# Designing a minibinder against a transposase zinc-finger protein

The target was a transposase IS204/IS1001/IS1096/IS1165 zinc-finger domain-containing protein from an uncultured Desulfobacterium species, possibly just one domain of it.

Target sequence: MEETAFFTRVLGITRPWFITKAELKQTEKRVDIYIDHSSGFAFPCPKCQRLCSVYDHMKEREFRHLNVCQMATFIHVRLPRIECPEHGVLQIVSGLGEENSGMTYEFESFVLDLEQECSIESVCRLLDMNWHP

Starting binder, 91 residues: MLREIFRKYLEFKERTIRVLREFLGFARRADDDDDEGDFDKYFGDDNDSFMHFLEEFYREAEEFLKEFRRFFERFEERERRRRRRRRGRHG

Modelled complex:
């Protein structure tokens, strides 16, 4: 689908990840992007980097990302847990954001750096970050 | 600092517009010589809705980018003036 190709390129989604669905809610100025990974893909253990088989998947998580085309953009994923022979069942390192964060690294970096430097309310308004005031 | 934050954000917006142009340019090149082209047939009904969505977003994104560039230029000008005053002072 053209939708998934467009967002794959803009968001930089690469193997083993792919978009399963893009829900465009134009009246709400919101897009929800759902990603999944290739079946049978082995992920590195966070502790030892051994490639390990998927054991199960966590509940779906939502990560706020930078706005695409003035739309509040959210990435949804069920992060796998792997089974490591030495370290047991562990969640993978997602590469999207911190384990307990609802924001991608890109969005978190943008917001936190702004908060450190100036009046965030005024700058966010100018940068169109008021999609979710 | 704040300049770098704005530059990173500007780069993301510019990448988005580049991708938008490629998608829209592909559709328009297909009927460049003939305005009666089969735009709807080529992309189908779902693609028609998505292409209309992209066109609408392209206008909004380009307008926002123009405004943000003006803001960024004013911000850089203010920063240059601040730096000249700091360098002109005897410490």
């Amino acid at each position: 689908m053209e939708e998934t190709a467009f967002f794959t390129r803009v968001l930089g989604i690469t193997r083993p990840w792919f978009i399963t669905k893009a829900e465009l809610k134009q009246t709400e100025k919101r897009v929800d992007i759902y990603i999944d990974h290739s079946s049978g893909f082995a992920f590195p253990c966070p502790k030892c980097q051994r490639l390990c088989s998927v054991y199960d998947h966590m509940k779906e998580r939502e990560f706020r990302h930078l706005n695409v085309c003035q739309m509040a953009t959210f990435i949804h994923v069920r992060l796998p847990r792997i089974e490591c022979p030495e370290h047991g069942v562990l969640q993978i390192v997602s590469g999207l954001g911190e384990e307990n964060s609802g924001m991608t690294y890109e969005f978190e970096s943008f917001v936190l750096d702004l908060e450190q430097e100036c009046s965030i309310e005024s700058v966010c308004r100018l940068l169109d970050m008021n999609w979710h005031p | 600092m704040l300049r770098e934050i704005f530059r990173k954000y500007l780069e993301f917006k510019e990448r988005t517009i580049r991708v938008l142009r490629e998608f829209l340019g592909f559709a328009r090149r297909a009927d460049d010589d003939d305005d009666e082209g089969d735009f709807d047939k080529y992309f189908g009904d779902d693609n028609d809705s998505f292409m209309h969505f992209l066109e609408e977003f392209y206008r909004e994104a380009e307008e926002f980018l123009k405004e943000f560039r003006r803001f960024f230029e004013r911000f850089e000008e203010r920063e240059r003036r601040r730096r000249r005053r700091r360098r002109g002072r005897h410490g």

The site spanned the target's N-terminal helix, the loop from H65 to Q70, nearby strand residues L24 and M71, and a largely helical region from S109 to D128. Every structure and outcome here came from prediction, and no binding was measured. The starting binder could not be placed on the target with confidence. All substitutions below were made in the binder.

## 1. L20→M and N47→D

With L20→M and N47→D, the variant ranked higher than the start and became the best design so far. M20, in the binder's first helix, lay against target F6 and C69, nonpolar partners suited to a flexible methionine. D47, in the third helix, made no lasting contact. The position of M20 made it the likelier contributor, but the two were not tested separately.

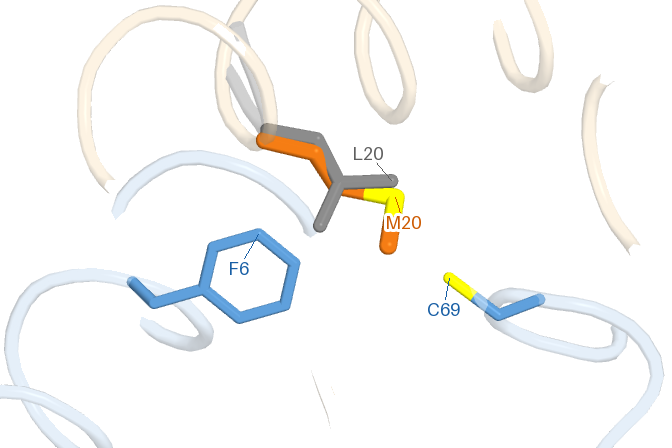
L20→M beside target F6 and C69, with the old side chain gray, the new one orange and target residues blue. Throughout, dashed lines are the polar contacts of just the one model drawn; the description keeps to bonds found in a majority of the models.

## 2. F50→A and H52→T

The pair F50→A and H52→T scored far below the best design so far and was dropped. No reliable binding arrangement remained. In the third helix, F50 had covered target E2, E3 and F6, whereas H52 had only grazed target Q26. Shrinking a well-used aromatic ring to a methyl group was probably the greater loss.

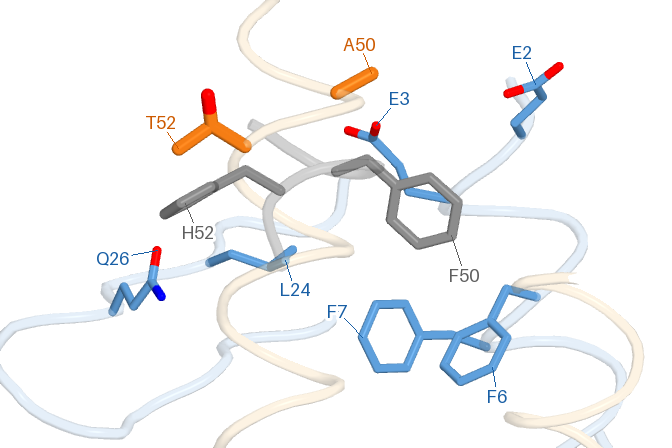
F50→A and H52→T laid onto the earlier design's pose, near target E2, E3, F6 and Q26.

## 3. F12→Y and R59→E

F12→Y with R59→E was predicted to be beneficial, and both were kept. F12, in the first helix, had rested on target V10, L66, N67 and V68. Tyrosine still met V10 and L66 and added hydrogen bonds to the backbone of L66 and N67, a plausible advantage beside an exposed loop. Position 59 had no stable target partner before or after. Binder F53 and E60 also gained contact with target F6 and Q70, respectively.

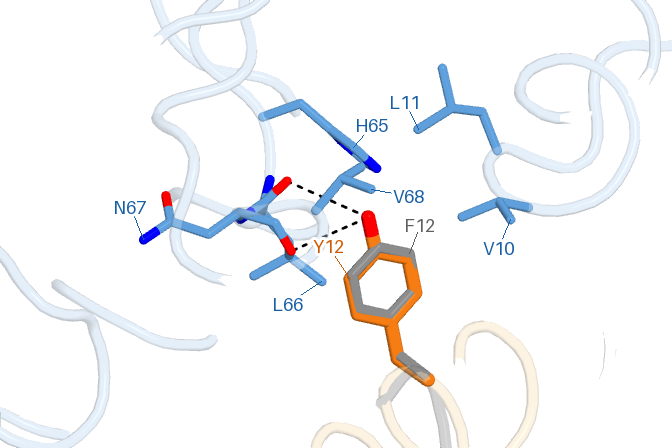
F12→Y beside target V10, L66, N67 and V68.

## 4. M1→S, F68→L and F71→Y

Combining M1→S, F68→L and F71→Y gave a variant superior by the score, and all three were carried forward. The binder's first residue lost a faint contact with target E117. In the third helix, L68 only brushed target L126, which F68 had leaned on, while Y71 preserved the ring contact there. Binder E60 left target Q70. These contacts did not explain the gain.

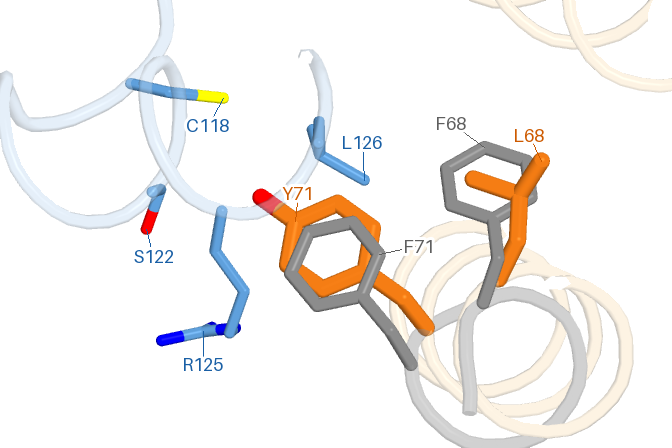
F71→Y and F68→L near target R125 and L126.

## 5. F50→N, F53→S and E60→Q

The variant carrying F50→N, F53→S and E60→Q ranked far lower and was discarded. It could no longer be docked with confidence. F50 had sat against target E3 and F6, and F53 against target F6, L24 and M71, while E60 had scarcely reached target Q70. Small polar side chains presumably could not cover this largely hydrophobic patch as the rings had.

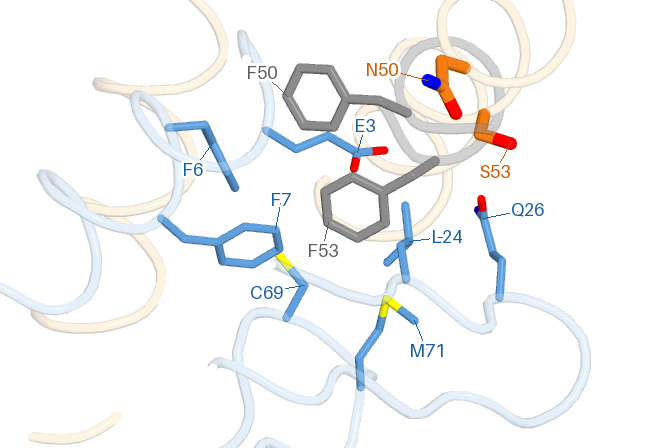
F53→S and F50→N near target E3, F6, L24 and M71.

## 6. F6→E, E22→L and Y42→M

Together, F6→E, E22→L and Y42→M were predicted to be strongly deleterious and were not kept. The binder's placement became uncertain. Its F6 had nestled against target L114 and L126, its E22 had formed a salt bridge with target R9, and its Y42 had made a backbone hydrogen bond to target E2. Putting a charge against leucines and removing an ion pair were both plausible causes.

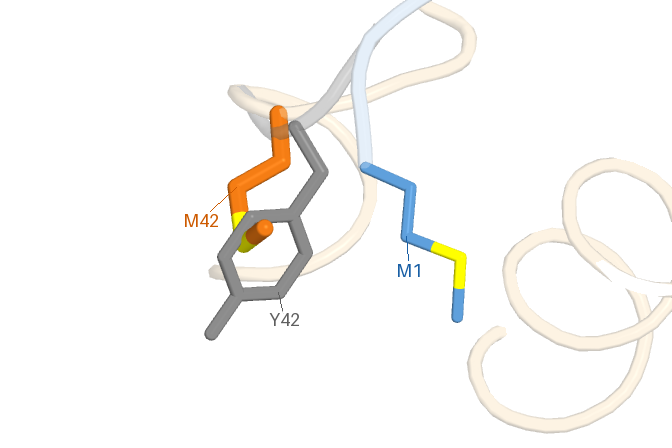
Y42→M laid onto the earlier design's pose, near target M1.

## 7. F23→L and F64→Q

F23→L and F64→Q scored far below the best design so far, which stayed in place. The prediction gave no dependable arrangement. F23, in the first helix, had spread across target E2, A5 and F6, and F64, in the third, had contacted target L126 and D128. Both substitutions removed a flat aromatic surface, and either might have been responsible.

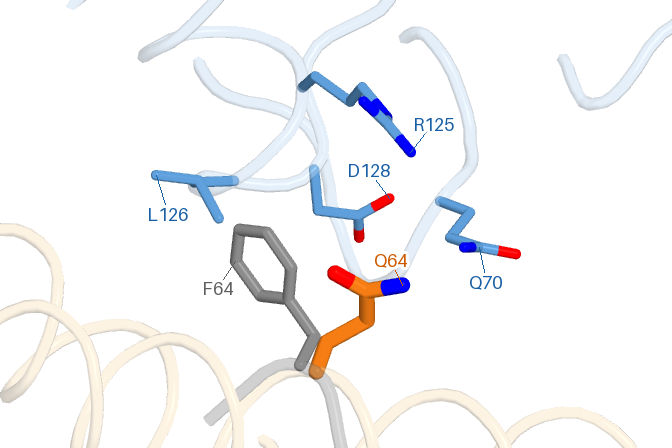
F64→Q near target L126 and D128.

## 8. R15→W and F64→H

R15→W with F64→H was predicted to be neutral and was not adopted. R15, in the first helix, had hydrogen-bonded to the backbone of target R9 and V10. Tryptophan kept the bond to R9 and lay against both residues. H64 retained target D128 but lost L126, and binder Y12 and K13 lost backbone bonds to target L66 and N67. Position 64 appeared tolerant, shifting suspicion for variant 7 toward F23→L.

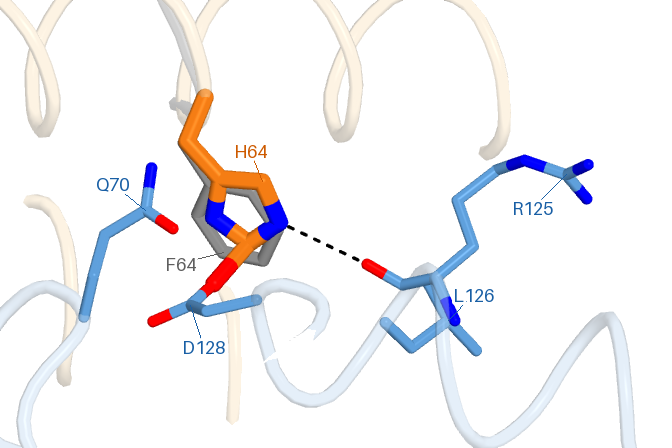
F64→H beside target L126 and D128.

## 9. M51→F and F57→Q

With M51→F and F57→Q, the variant scored above the best design so far and replaced it. Both positions were in the third helix. F51 reached target E2, where methionine had made no lasting contact. Q57 settled against target C69, whereas F57 had only skimmed C69, Q70 and M71, so the slimmer side chain may have fitted better. Binder E56 gained a hydrogen bond to target Q26 as binder S49 lost one, and binder F53 left target F6.

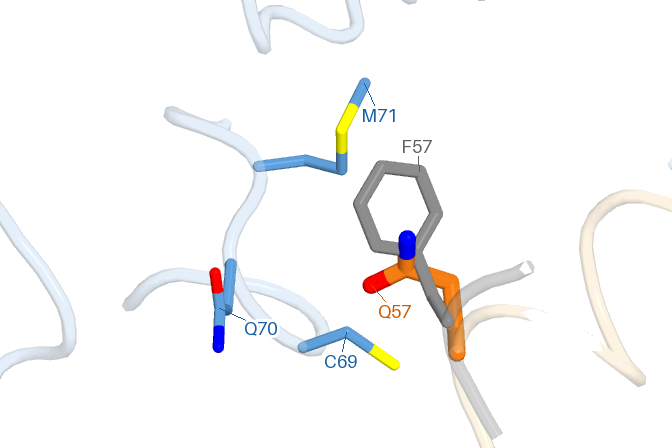
F57→Q beside target C69, Q70 and M71.

## 10. A61→D and F64→K

A61→D plus F64→K was inferior by the score and was set aside. D61 pressed closer to target C69 than alanine had and hydrogen-bonded to target Q70, while K64 kept target D128 but lost L126. In the first helix, binder F6 left target L114, and binder Y9 lost target L66 and its backbone bond to L126. These losses may have outweighed the local gains.

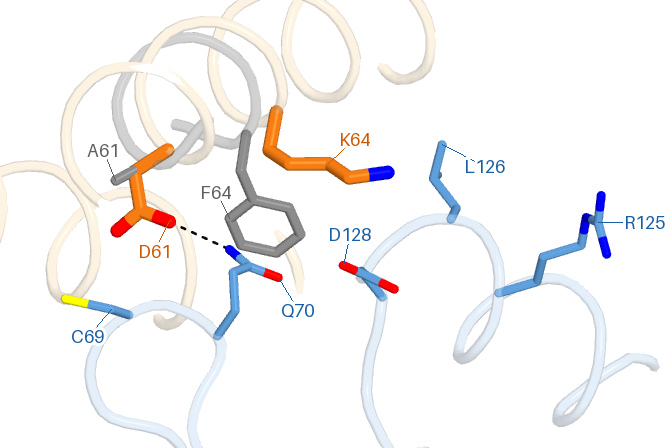
F64→K and A61→D near target C69, Q70, L126 and D128.

## 11. D34→L and F64→K

Pairing D34→L with F64→K left the ranking about level, and neither was kept. Loop position 34 had no stable target contact either way. K64 only grazed target Q70 and D128, and binder F6 and Y9 lost their contacts with target L126. Since lysine was tolerated here, A61→D became the likelier cause of the decline in variant 10.

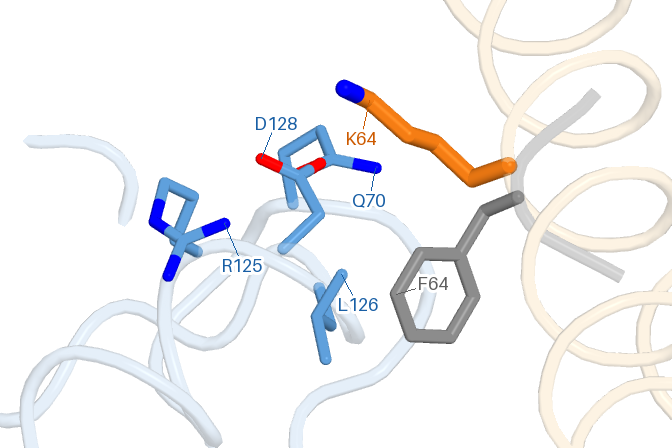
F64→K near target Q70, L126 and D128.

## 12. Y12→F and F43→H

Y12→F and F43→H scored about the same as the best design so far, which was retained. F12 gave up the backbone hydrogen bonds to target L66 and N67 but still lay against both, and against V10. H43, in a binder loop, lost the contact with target E2. The ring at position 12 thus seemed more important than its hydroxyl, tempering the explanation for variant 3.

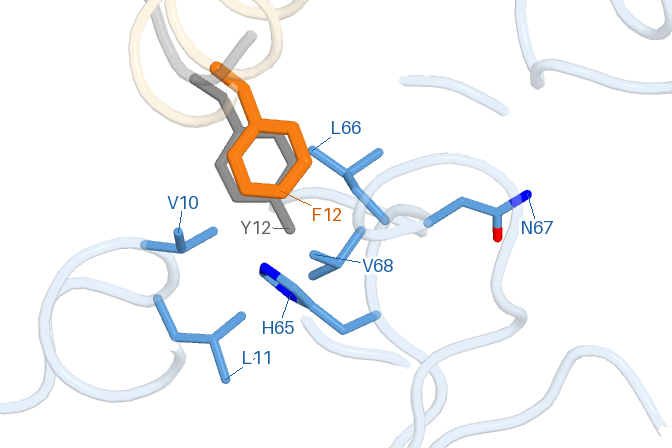
Y12→F beside target V10, L66 and N67.

## 13. T16→I, E22→D and A61→D

The combination of T16→I, E22→D and A61→D ranked lower and was dropped. I16 added target V68 to the existing V10 contact, and D22 maintained the salt bridge with target R9. D61 again met target C69 and Q70, and again binder F6 and Y9 lost target L114 and L66. The repetition suggested that aspartate at position 61 disturbed the first helix's seating, though it was never tested alone.

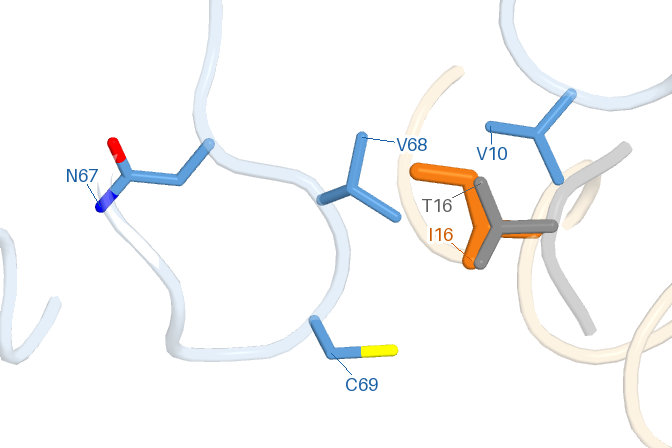
T16→I beside target V10 and V68.

## 14. E22→D and L68→Y

E22→D with L68→Y was far inferior by the score and was discarded. D22 still paired with target R9, while Y68 lost leucine's light touch on target L126. Binder F6 left target L114, and binder Y9 left target L66 and L126. The shorter acid may have tugged the first helix out of place, or the tyrosine may have fitted poorly.

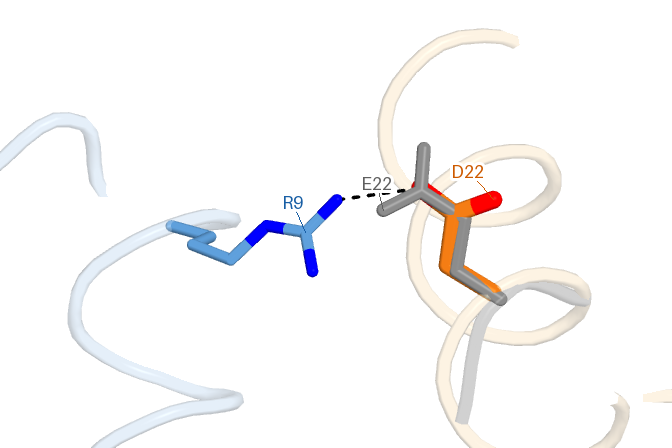
E22→D beside target R9.

## 15. E22→Q and F50→H

The substitutions E22→Q and F50→H were predicted to be strongly deleterious, and neither was retained. Uncharged Q22 lost the salt bridge and hardly reached target R9. H50 traded phenylalanine's coverage of target E2, E3 and F6 for a hydrogen bond to E3 and contact with L24. The binder shifted, and its F6 and Y9 lost target L114 and L66. The new polar contact apparently could not compensate.

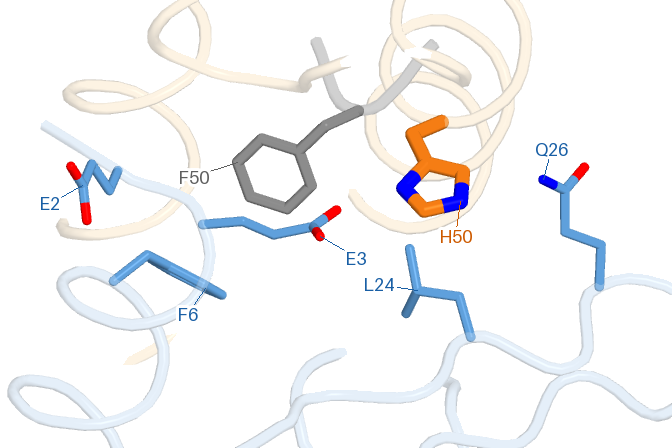
F50→H near target E2, E3, F6 and L24.

## 16. I5→S and K13→H

I5→S and K13→H, both in the first helix, were predicted to be neutral and were not adopted. Serine stayed against target F110 and D113 and added a hydrogen bond to D113. H13 lost lysine's bond to the backbone of target N67, only brushing N67 and C69. Binder F6 also left target L114, so that loss did not always bring a decline.

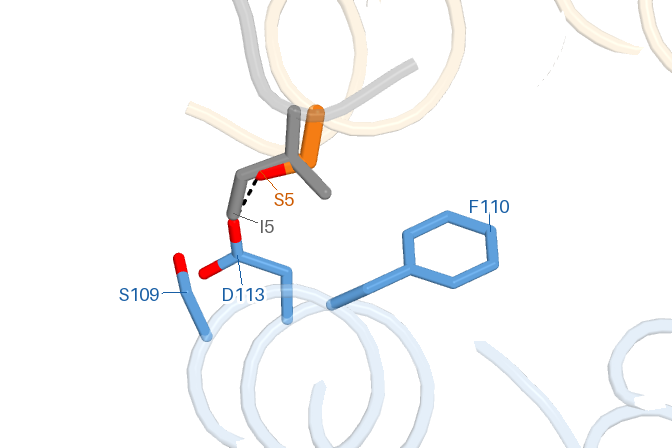
I5→S beside target F110 and D113.

## 17. I5→L, K13→Q and Q57→K

With I5→L, K13→Q and Q57→K, the variant ranked far lower and was dropped. L5 touched target L114 as well as F110 and D113, while binder F6 lost L114, perhaps crowded out. Q13 lost the backbone bond to target N67, and K57 extended from target C69 to M71. Binder Y9 and Y12 also loosened from target L66. No single cause could be assigned.

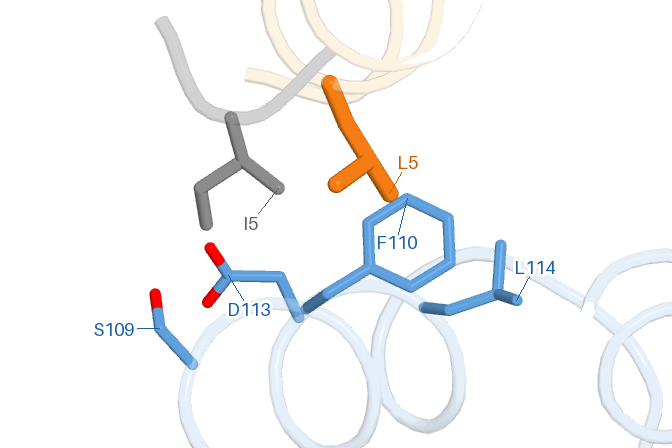
I5→L beside target F110, D113 and L114.

## 18. Y12→V and F51→K

Y12→V with F51→K scored far below the best design so far and was discarded. Valine only just reached target L66, losing tyrosine's backbone bonds and its contact with N67. K51 made no stable contact with target E2, despite their opposite charges. A new salt bridge between binder K8 and target D113 evidently did not make up for the missing rings.

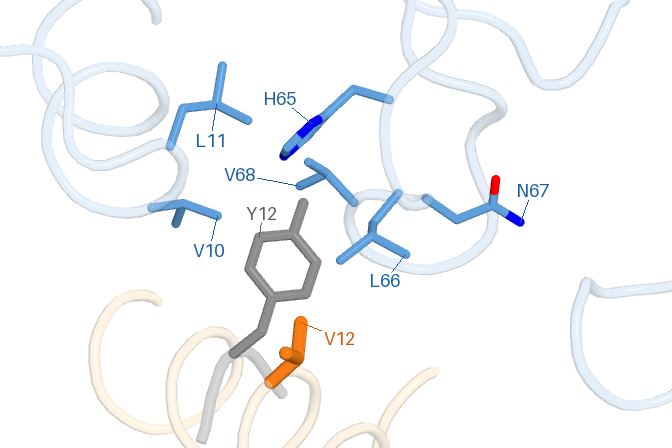
Y12→V near target L66 and N67.

## 19. I5→Y and T16→F

I5→Y and T16→F gave a variant far inferior by the score, and it was not kept. No trustworthy placement was found. I5 had fitted against target F110 and D113, and T16 against target V10. Large rings at these compact positions may have prevented the first helix from lying close to the target.

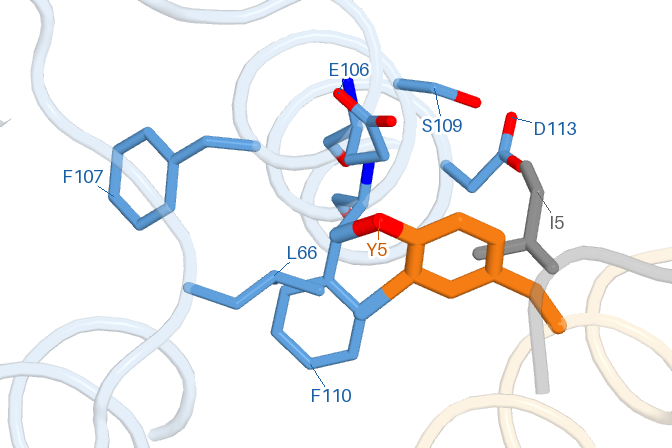
I5→Y near target F110 and D113.

## The resulting design

Variant 9 was the best overall, ranking far higher than the start with a confidently predicted interface. It carried M1→S, F12→Y, L20→M, N47→D, M51→F, F57→Q, R59→E, F68→L and F71→Y.

Final sequence: SLREIFRKYLEYKERTIRVMREFLGFARRADDDDDEGDFDKYFGDDDDSFFHFLEEQYEEAEEFLKELRRYFERFEERERRRRRRRRGRHG

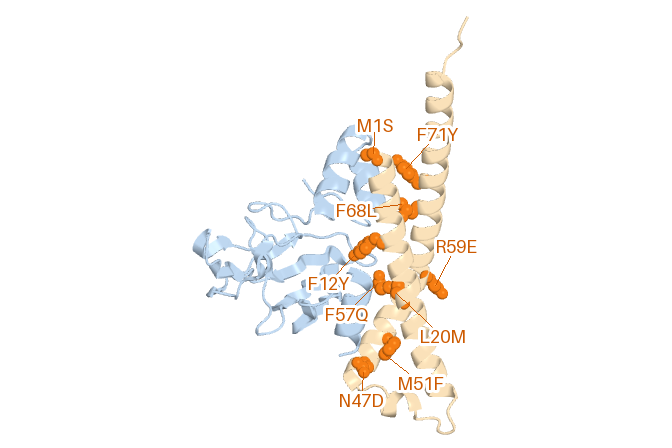
The whole final complex, with the target pale blue, the binder pale orange and side chains that differ from the start as orange spheres.

## What this target wants from a binder

The predictions favored two helices carrying mostly hydrophobic contacts, although grouped substitutions made each position's role an inference. Binder V19, M20, F23, F50 and L54 surrounded target F6, with F51 beside target E2 and F53 on target L24 and M71. Binder L2, I5, F6 and Y9 covered the patch formed by target F110, L114 and L126.

The preferred side chains were an aromatic ring at binder position 12, against the target's L66–N67 loop, and glutamate at 22, opposite target R9. Isoleucine or serine suited position 5, threonine 16, glutamine 57 and alanine 61, while position 64 tolerated histidine or lysine.

The predictions disfavored variants that removed the rings at binder positions 6, 23, 50 or 53, replaced E22, put aspartate at 61, or placed large aromatics at 5 and 16. Added local contacts often came with a lower ranking when the first helix lost its existing ones.